# Mutations in a Minibinder for Dynein Light Chain Tctex-type 1

The target is dynein light chain Tctex-type 1 from Metazoa; the sequence shown may be one domain of it.

Target sequence: MEEYHPGDEVAFNPDEASNSVKECIEGIIGGVDYSQNKVNQWTATIVEHSLTQLVKQGKPFKYIVNCAVMQKSGAGLHTASSCYWDTTTDGSCTVRWENRTMYCVVSVFAVAVAL

Starting binder sequence: MKKIKIDDDFSYYIEEDDDGLRINLGYAPGDISGPPIYIGPTDKKLEEEFKKDGPNWKKNLKKYKKALKAAVKQRLEIIKEYEKALKEAKKNQ

This is the structural model for those sequences.
Amino acid sequence: MEEYHPGDEVAFNPDEASNSVKECIEGIIGGVDYSQNKVNQWTATIVEHSLTQLVKQGKPFKYIVNCAVMQKSGAGLHTASSCYWDTTTDGSCTVRWENRTMYCVVSVFAVAVAL
Amino acid sequence: MKKIKIDDDFSYYIEEDDDGLRINLGYAPGDISGPPIYIGPTDKKLEEEFKKDGPNWKKNLKKYKKALKAAVKQRLEIIKEYEKALKEAKKNQ
Repeated sequence: MEEYHPGDEVAFNPDEASNSVKECIEGIIGGVDYSQNKVNQWTATIVEHSLTQLVKQGKPFKYIVNCAVMQKSGAGLHTASSCYWDTTTDGSCTVRWENRTMYCVVSVFAVAVAL
Repeated sequence: MKKIKIDDDFSYYIEEDDDGLRINLGYAPGDISGPPIYIGPTDKKLEEEFKKDGPNWKKNLKKYKKALKAAVKQRLEIIKEYEKALKEAKKNQ
């Protein structure tokens, strides 16, 4: 990634954010099966780790990270995921992930702040 | 805590806990396990965090709150698509 000067206008990079989020999801739930008792903790941990990675970039954004973990309940359910591009923010990305027992959808919304 | 209606079957409300702000969906029909959780700072922490950014904090906070509403709306659409897929899978059994 190219270095840039302080105060320059900065664009949100959806590919970079998506990769960081995917790594967070894999690290936390990649090796486990769905558990209703753990899903709230998993979603909180995925959000917190994703935010940490995003904020570490040092860009002048505030972020909203939304994580949903959903149990697979039969054949065909992986066709259900759909995500909207939201033009009311300065950038966004959505990561769709699955393993054998669950789906995980993480959305990142970036809001550029004026300093 | 104020409940905000999104459509006929869904609402959301903002819940504060010790570590932050959560946007919780109200009643969600179907068999989806685990409620959705959104994590963010409380309204008090939101103002404090935005004030640190400089004199434009009110404008930035207003922009951020608009984005929060959009994020909740997108979350609801994801849940609706998942519930639709569940209904289709049950019909085919």

Every structure and every binding outcome below was computed from models and predicted interface quality; nothing was measured in the laboratory.

## Candidate 1: p.Tyr27Lys and p.Arg75Ala

The first candidate carried two mutations in the starting binder. Tyr27, in a loop, had no steady contact with the target. Arg75, on the binder's second helix, lay against the target's Asn66 and Ala68. The mutations put a charged lysine at the first position and a small alanine at the second.

Predicted affinity increased by a large margin, so both mutations were carried forward and this candidate became the parent. Lys27 still made no steady contact, and Ala75 kept only a slight touch on the target's Asn66. The larger change was elsewhere. The binder shifted on the target, and its Arg22 gained hydrogen bonds to the backbone of the target's Asn40 and to Thr43, along with packing against Asn40. Binder Ile78 lost its packing on Met70. The new Arg22 contacts may account for part of the gain, but the two mutations were not separated.

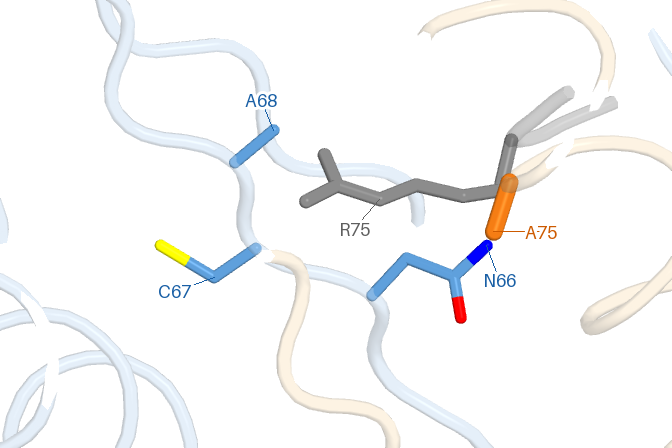
Close-up of p.Arg75Ala, with the old side chain in gray, the new one in orange and the target's Asn66, Cys67 and Ala68 in blue. Throughout, dashed lines are the polar contacts of just the one model drawn; a bond that most other predictions lack is treated as absent in the text.

## Candidate 2: p.Thr42Met

Thr42 sat in a binder loop and had no steady contact with the target. The single mutation replaced this small, polar residue with a longer, greasier methionine.

The mutation was expected to hurt binding, and the parent stayed as it was. Met42 found no steady target contact either. Binder Tyr64, on the second helix, lost its hydrogen bond to the backbone of the target's Tyr63. That loss fits the weaker prediction, though the contacts do not show how a change at position 42 caused it.

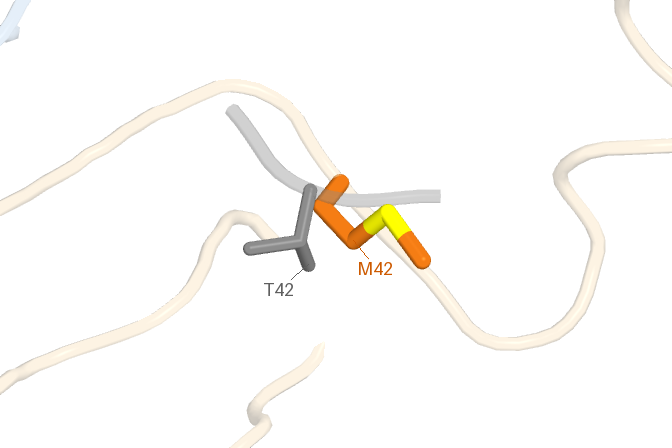
Close-up of p.Thr42Met, with no target residue close enough to be drawn.

## Candidate 3: p.Lys63Ile and p.Ala67Gly

Both mutations fell on the binder's second helix. Lys63 formed a salt bridge with the target's Asp90, packed against Val111 and hydrogen-bonded to the backbone of Ala112. Ala67 touched the target's Ile64 and Val111 only lightly. The candidate had isoleucine at position 63 and glycine at position 67.

Predicted binding was much weaker, and neither mutation was kept. Ile63 had only faint contact with Val111 and Ala112, while Gly67 made equally faint contact with Ile64 and Trp85. Isoleucine has no charge to pair with Asp90, so losing the salt bridge probably contributed. The share due to p.Ala67Gly is unknown.

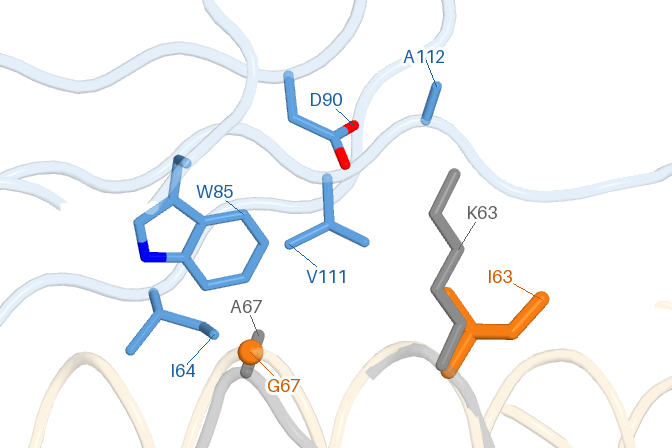
Close-up of p.Lys63Ile and p.Ala67Gly, with the target's Ile64, Trp85, Asp90, Val111 and Ala112.

## Candidate 4: p.Asp43Ser

Asp43 was another loop residue with no steady contact with the target. Here it was changed, alone, to serine, which removed a negative charge but kept a small polar side chain.

Predicted affinity decreased, and Asp43 remained in the parent. Ser43 also had no steady target contact, and no other contact changed notably. The interface therefore offers no explanation for this result.

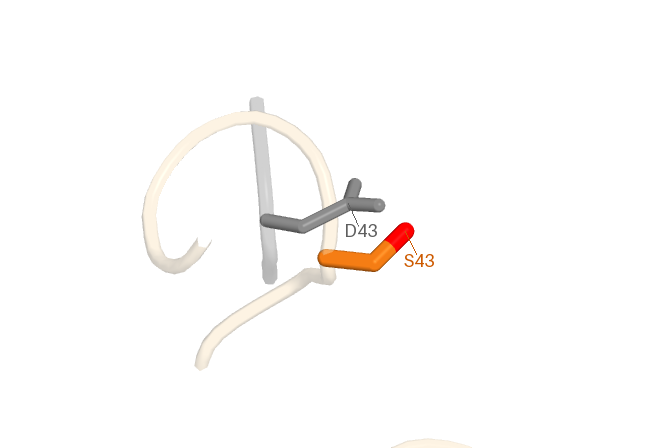
Close-up of p.Asp43Ser, with no target residue close enough to be drawn.

## Candidate 5: p.Arg22Phe and p.Ile37Met

These mutations affected two binder strands. Arg22, on the third strand, packed on the target's Asn40 and hydrogen-bonded to that residue's backbone and to Thr43. Ile37, on the fourth strand, rested against Ala68. Phenylalanine replaced the arginine, and methionine replaced the isoleucine.

Predicted binding was weaker than the parent's, so both original residues stayed. Phe22 made no steady target contact. Met37 did reach more of the target, touching Asn66 and Cys67 as well as Ala68. Nearby, however, binder Tyr38 lost its packing on Thr43 and Ala44 and its backbone pairing with Cys67. Phenylalanine's side chain cannot form arginine's hydrogen bonds, which likely mattered, but the effects of the two mutations cannot be divided.

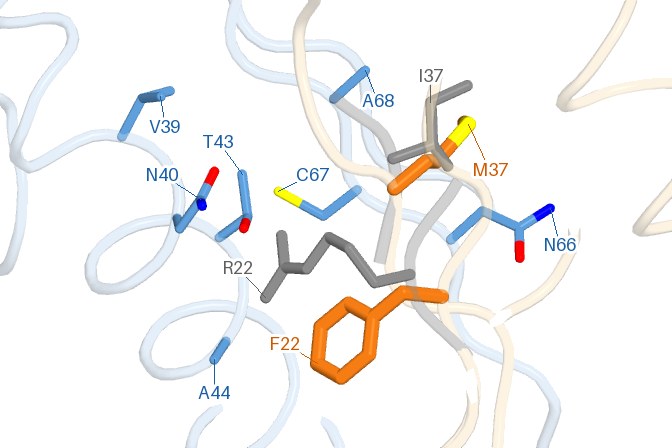
Close-up of p.Arg22Phe and p.Ile37Met, with the target's Val39, Asn40, Thr43, Ala44, Asn66, Cys67 and Ala68.

## Candidate 6: p.Leu68Arg and p.Gln74Lys

Leu68 and Gln74 both faced the target from the binder's second helix. Leu68 packed against Ile64, a greasy target residue. Gln74 hydrogen-bonded to Ser107 and lay against Phe109. The candidate introduced a positive charge at each position.

The pair was expected to hurt binding badly, and the parent was retained. Arg68 kept only marginal contact with Ile64. Lys74 still packed on Phe109 but no longer bonded to Ser107. Binder Tyr38 also lost contact with Thr43 and Ala44, as did Ile39 with Asn66. A charged side chain is a poor match for greasy Ile64, which may explain part of the drop; the two mutations were not tested apart.

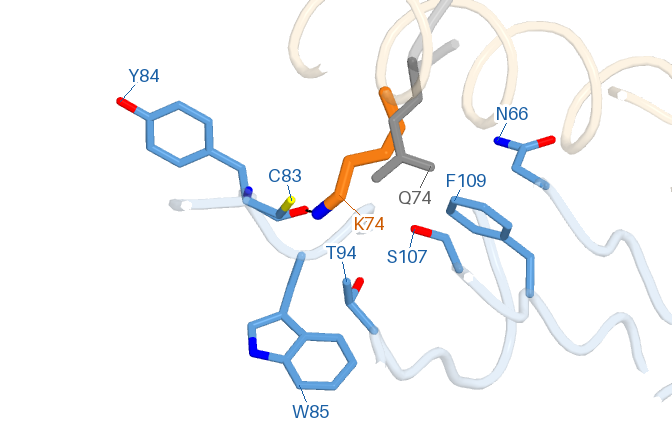
Close-up of p.Gln74Lys, with the target's Asn66, Cys83, Tyr84, Trp85, Thr94, Ser107 and Phe109.

## Candidate 7: p.Asn24Tyr and p.Asp43Ser

This candidate returned to p.Asp43Ser and combined it with a mutation on the third strand. Asn24 had only a glancing contact with the target's Asn40, and Asp43 had none that was steady. Tyrosine brought a large aromatic ring to position 24.

Predicted affinity increased, and the pair was carried forward into a new parent. Neither Tyr24 nor Ser43 made steady contact with the target. Binder Tyr64 lost its hydrogen bond to the backbone of Tyr63, and binder Asp19 came close to the target's Glu48, placing two negative charges near each other. None of this explains a gain. Since p.Asp43Ser alone had been predicted to weaken the same parent, adding p.Asn24Tyr appears to have made the difference in this pairing. Whether it would help alone was not tested.

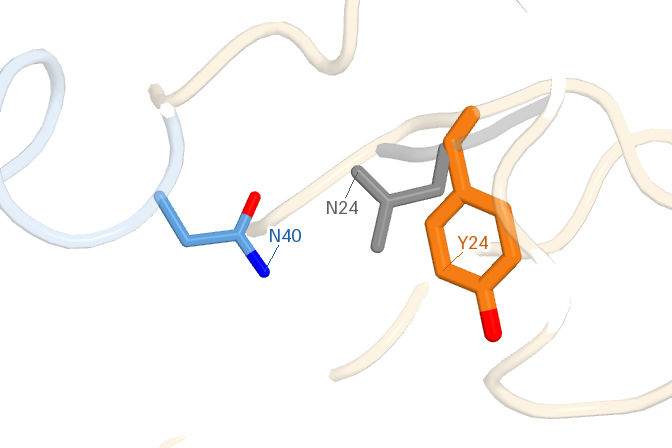
Close-up of p.Asn24Tyr, with the target's Asn40.

## Candidate 8: p.Pro35Ser

Pro35, in a binder loop, packed against the target's Met70. A single mutation replaced it with serine, which is smaller and more polar.

Predicted binding was weaker, and proline was kept. Ser35 made only slight contact with Val69 and Met70. Binder Tyr82 gained a hydrogen bond to the backbone of Gln71, and Asp19 was no longer close to Glu48, but Gln74 lost a hydrogen bond to Asn66. Serine offers less greasy surface to Met70, a likely reason for the decrease.

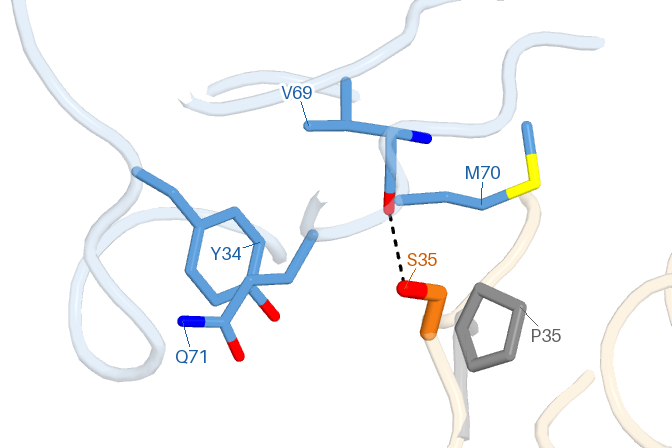
Close-up of p.Pro35Ser, with the target's Tyr34, Val69, Met70 and Gln71.

## Candidate 9: p.Arg22Lys and p.Asn56Leu

In the current parent, Arg22 packed on the target's Asn40 and hydrogen-bonded to its backbone, to its side chain and to Thr43. Asn56, in a loop, packed on Ala114 and hydrogen-bonded to the backbone of Leu115. Lysine preserved the positive charge at position 22, while leucine removed the polar group at position 56.

Predicted affinity decreased, and the parent did not change. Lys22 had no steady target contact. Leu56 still packed on Ala114 but lost its bond to Leu115, and binder Gln74 lost its bond to Asn66. Positive charge alone evidently did not preserve the modelled Arg22 contacts. The loss of hydrogen bonds at both positions may have contributed.

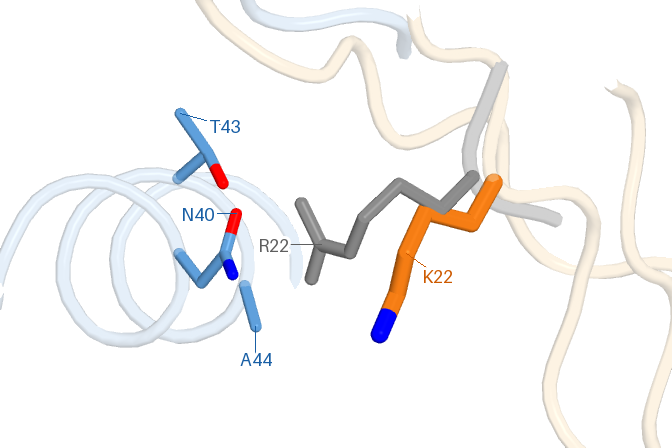
Close-up of p.Arg22Lys, with the target's Asn40, Thr43 and Ala44.

## Candidate 10: p.Pro35Asn

Position 35 was tested again, this time with asparagine in place of the proline that packed on Met70. Asparagine is polar and can form hydrogen bonds through its side chain.

Predicted binding was far weaker, and Pro35 stayed. Asn35 did form a hydrogen bond, to the backbone of the target's Val69, but the packing on Met70 was gone. Arg22 also lost its bond to the side chain of Asn40, and Tyr38 lost its packing on Thr43. Asp19 moved away from Glu48. As with serine, loss of greasy contact with Met70 is a plausible reason, and the new hydrogen bond did not make up for it.

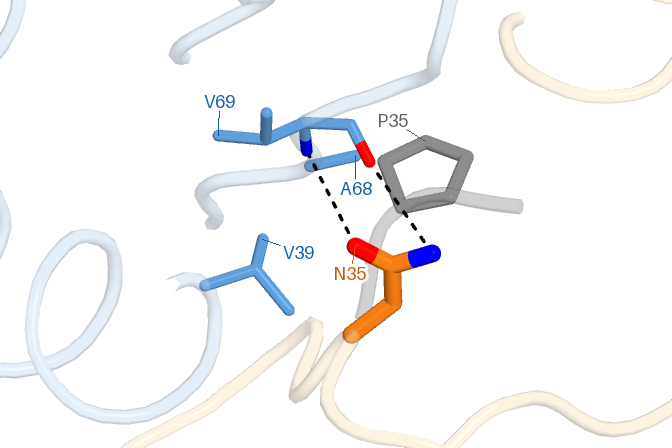
Close-up of p.Pro35Asn, with the old binder laid onto the new pose and the target's Val39, Ala68 and Val69.

## Candidate 11: p.Tyr82Phe

Tyr82, on the second helix, packed against the target's Met70 and Ala75. Its replacement, phenylalanine, kept the aromatic ring but lacked the hydroxyl group.

Predicted affinity was essentially unchanged, so the parent kept its tyrosine. Phe82 still packed on Met70 and now also touched Ala68 and Leu77, although contact with Ala75 was lost. Asp19 was no longer close to Glu48. The shared aromatic ring probably explains the similar result, since Tyr82's hydroxyl made no steady hydrogen bond to the target in this parent.

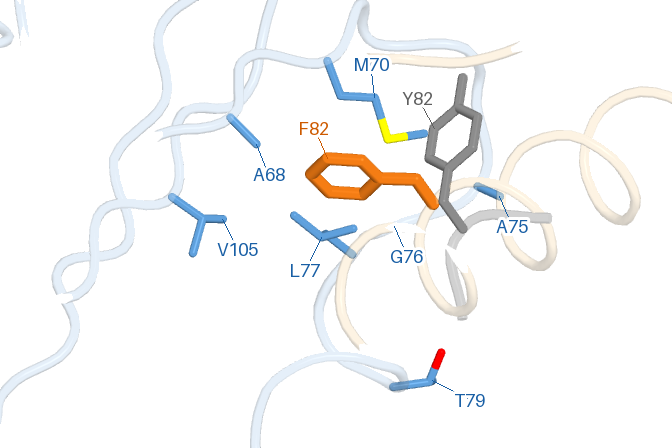
Close-up of p.Tyr82Phe, with the target's Ala68, Met70, Ala75, Gly76, Leu77, Thr79 and Val105.

## Candidate 12: p.Phe50Gln and p.Lys63Phe

Phe50, on the binder's first helix, packed on the target's Lys62. Lys63, on the second helix, still held its salt bridge with Asp90, its packing on Val111 and its bond to the backbone of Ala112. The mutations placed polar glutamine at position 50 and aromatic phenylalanine at position 63.

The combination was expected to hurt binding by a large margin, and it was dropped. Gln50 retained packing on Lys62, but Phe63 only grazed Val111. Binder Ala70 gained packing on Trp85, while Gln74 lost its bond to Asn66. Asp19 also moved away from Glu48. Phenylalanine, like isoleucine before it, cannot pair its charge with Asp90 because it has none. That is a likely contributor, though p.Phe50Gln may have played a part.

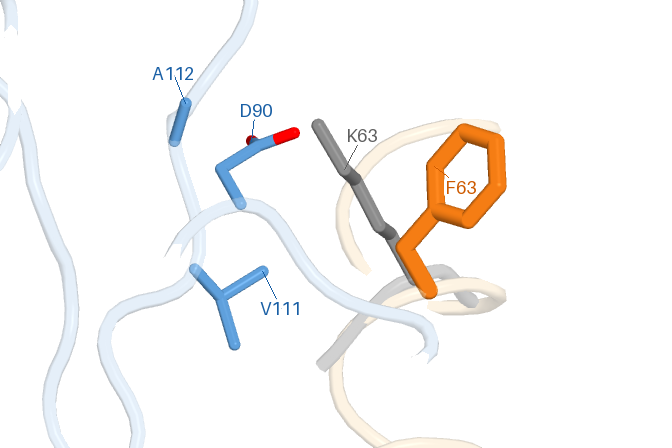
Close-up of p.Lys63Phe, with the target's Asp90, Val111 and Ala112.

## Candidate 13: p.Arg22His and p.Leu86Tyr

Arg22 again began with its packing and hydrogen bonds at Asn40 and its bond to Thr43. Leu86, on the second helix, had only slight contact with the target's Ala75. Histidine and tyrosine were the replacements.

Predicted binding was weaker, and neither mutation entered the parent. His22 and Tyr86 both lacked steady target contact. Binder Tyr64 regained a hydrogen bond to the backbone of Tyr63, which did not offset the decrease. Histidine is shorter than arginine and may not reach the same partners, but the contribution of p.Leu86Tyr remains unresolved.

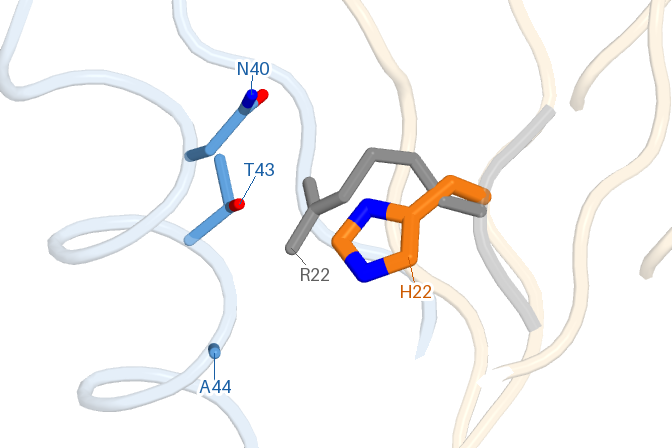
Close-up of p.Arg22His, with the target's Asn40, Thr43 and Ala44.

## Candidate 14: p.Tyr24Ser and p.Ile37Pro

Tyr24, introduced earlier, had no steady contact with the target. Ile37 packed on Ala68 from the fourth strand. This candidate replaced the tyrosine with small, polar serine and the isoleucine with proline.

Predicted affinity decreased, and the parent retained both residues. Ser24 made no steady contact, while Pro37 kept its packing on Ala68. Binder Ile78 gained contact with Met70 and Asp19 moved away from Glu48, but Arg22 lost its bond to the side chain of Asn40. That lost bond may have contributed. The direct contacts at the two mutated positions do not explain the result.

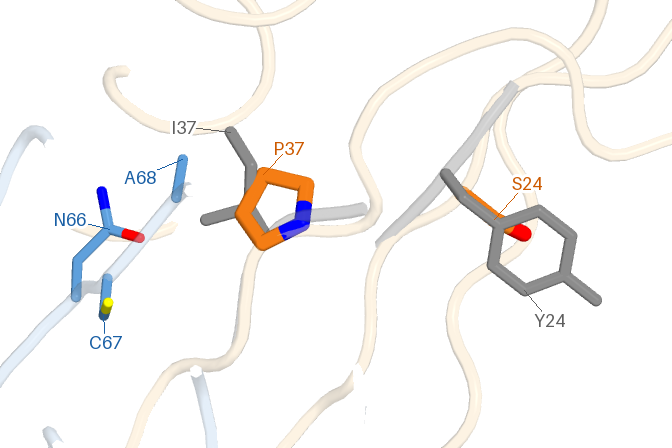
Close-up of p.Tyr24Ser and p.Ile37Pro, with the target's Asn66, Cys67 and Ala68.

## Candidate 15: p.Arg22Tyr and p.Lys66Glu

Arg22 made the same set of contacts with Asn40 and Thr43 as before. Lys66, on the second helix, packed against the target's Thr88. Tyrosine took the first position, and glutamate reversed the charge at the second.

Predicted binding was much weaker, so both mutations were discarded. Tyr22 had only light contact with Asn40 and Ala44, and Glu66 had no steady contact. Binder Ile78 gained packing on Met70, and Asp19 was no longer near Glu48. Losing Arg22's hydrogen bonds likely contributed, but so might the charge reversal at position 66.

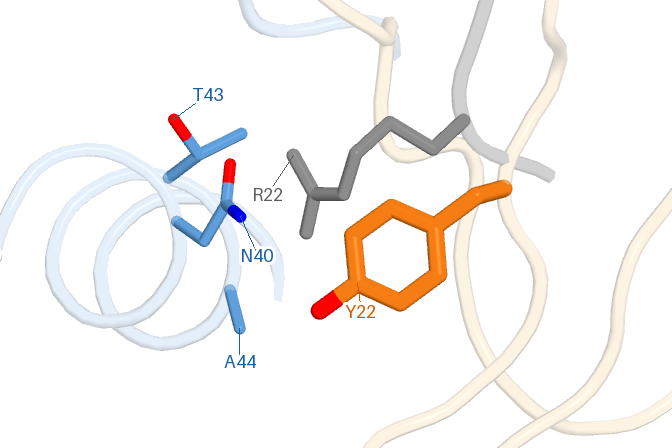
Close-up of p.Arg22Tyr, with the target's Asn40, Thr43 and Ala44.

## Candidate 16: p.Ala75Gly

Ala75, present since the first candidate, had slight contact with the target's Asn66. This single mutation trimmed it to glycine, the smallest residue.

Predicted affinity increased, and p.Ala75Gly was carried forward into a new parent. Gly75 still touched Asn66 only slightly. Asp19 moved away from Glu48, easing a clash of like charges, yet the same change had accompanied several weaker candidates. The contacts therefore do not give a clear reason for the gain.

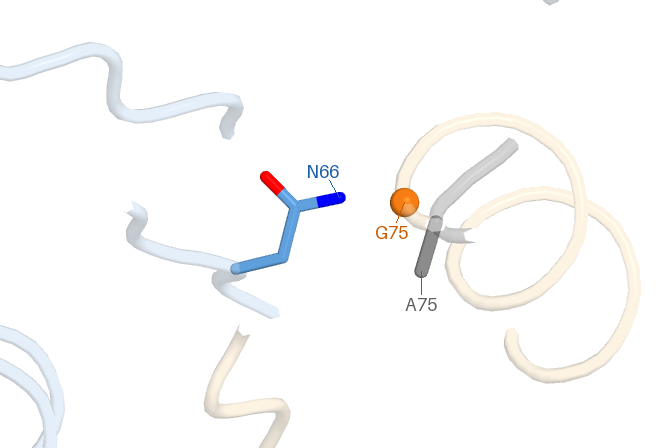
Close-up of p.Ala75Gly, with the target's Asn66.

## Candidate 17: p.Gly34Ala and p.Ile37Lys

Gly34, in a loop, had no steady target contact, and Ile37 still packed on Ala68. Alanine added a small side chain at position 34, while lysine brought a charge to position 37.

The pair was expected to hurt binding severely, and the parent was left intact. Ala34 only brushed Asn40, and Lys37 had no steady contact. The binder also shifted on the target, and Arg22 lost its packing and hydrogen bonds at Asn40. Placing a charge where isoleucine had met greasy Ala68 probably contributed, but p.Gly34Ala could also have influenced the shift.

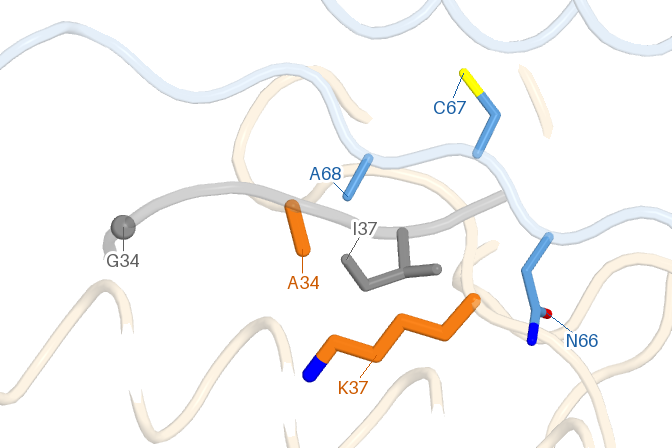
Close-up of p.Gly34Ala and p.Ile37Lys, with the target's Asn66, Cys67 and Ala68.

## The best predicted design

The parent after candidate 16 remained the best. Relative to the starting binder, it carried p.Asn24Tyr, p.Tyr27Lys, p.Asp43Ser and p.Arg75Gly, and its predicted binding was far stronger.

Final binder sequence: MKKIKIDDDFSYYIEEDDDGLRIYLGKAPGDISGPPIYIGPTSKKLEEEFKKDGPNWKKNLKKYKKALKAAVKQGLEIIKEYEKALKEAKKNQ

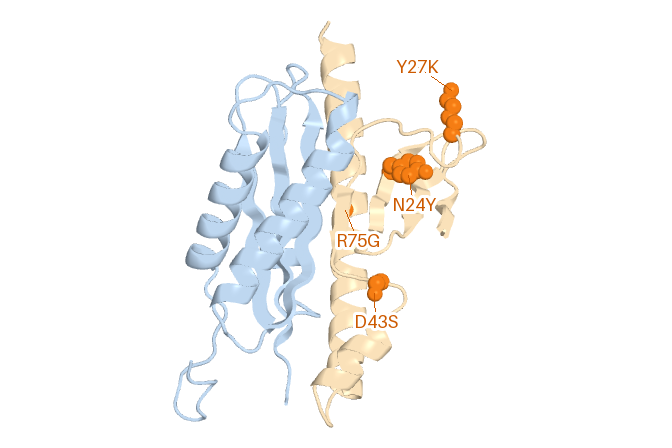
The whole final complex, with the target in pale blue, the binder in pale orange and the side chains that differ from the start as orange spheres.

## What this target wants from a binder

The predictions favor arginine at binder position 22, where it packs on and hydrogen-bonds to the target's Asn40. Phenylalanine, lysine, histidine and tyrosine all lost most or all of that contact in weaker candidates, though each came with a second mutation. They also favor lysine at position 63, opposite Asp90. Both uncharged replacements there accompanied large predicted losses, again in pairs.

Greasy contact matters along the strand containing Ala68 and Met70. Proline at position 35 has the clearest support, since serine and asparagine each weakened predicted binding on their own. Isoleucine is the safest choice tested at position 37, and leucine at position 68 suits Ile64; the evidence against charge at either position comes from paired mutations. At position 82, an aromatic ring appears sufficient, with or without tyrosine's hydroxyl.

Near Asn66, position 75 favors a very small residue: glycine improved on alanine by itself, although the earlier change from arginine to alanine was paired. Gln74 and Asn56 offer useful polar contacts, but their individual importance is unresolved.

Residues without target contact also deserve caution. Methionine at position 42 was unfavorable alone, while serine at position 43 was unfavorable alone but acceptable beside tyrosine at position 24. The predictions therefore favor keeping the arginine, lysine and greasy contacts in place, avoiding bulk at position 75, and testing distant mutations both singly and together.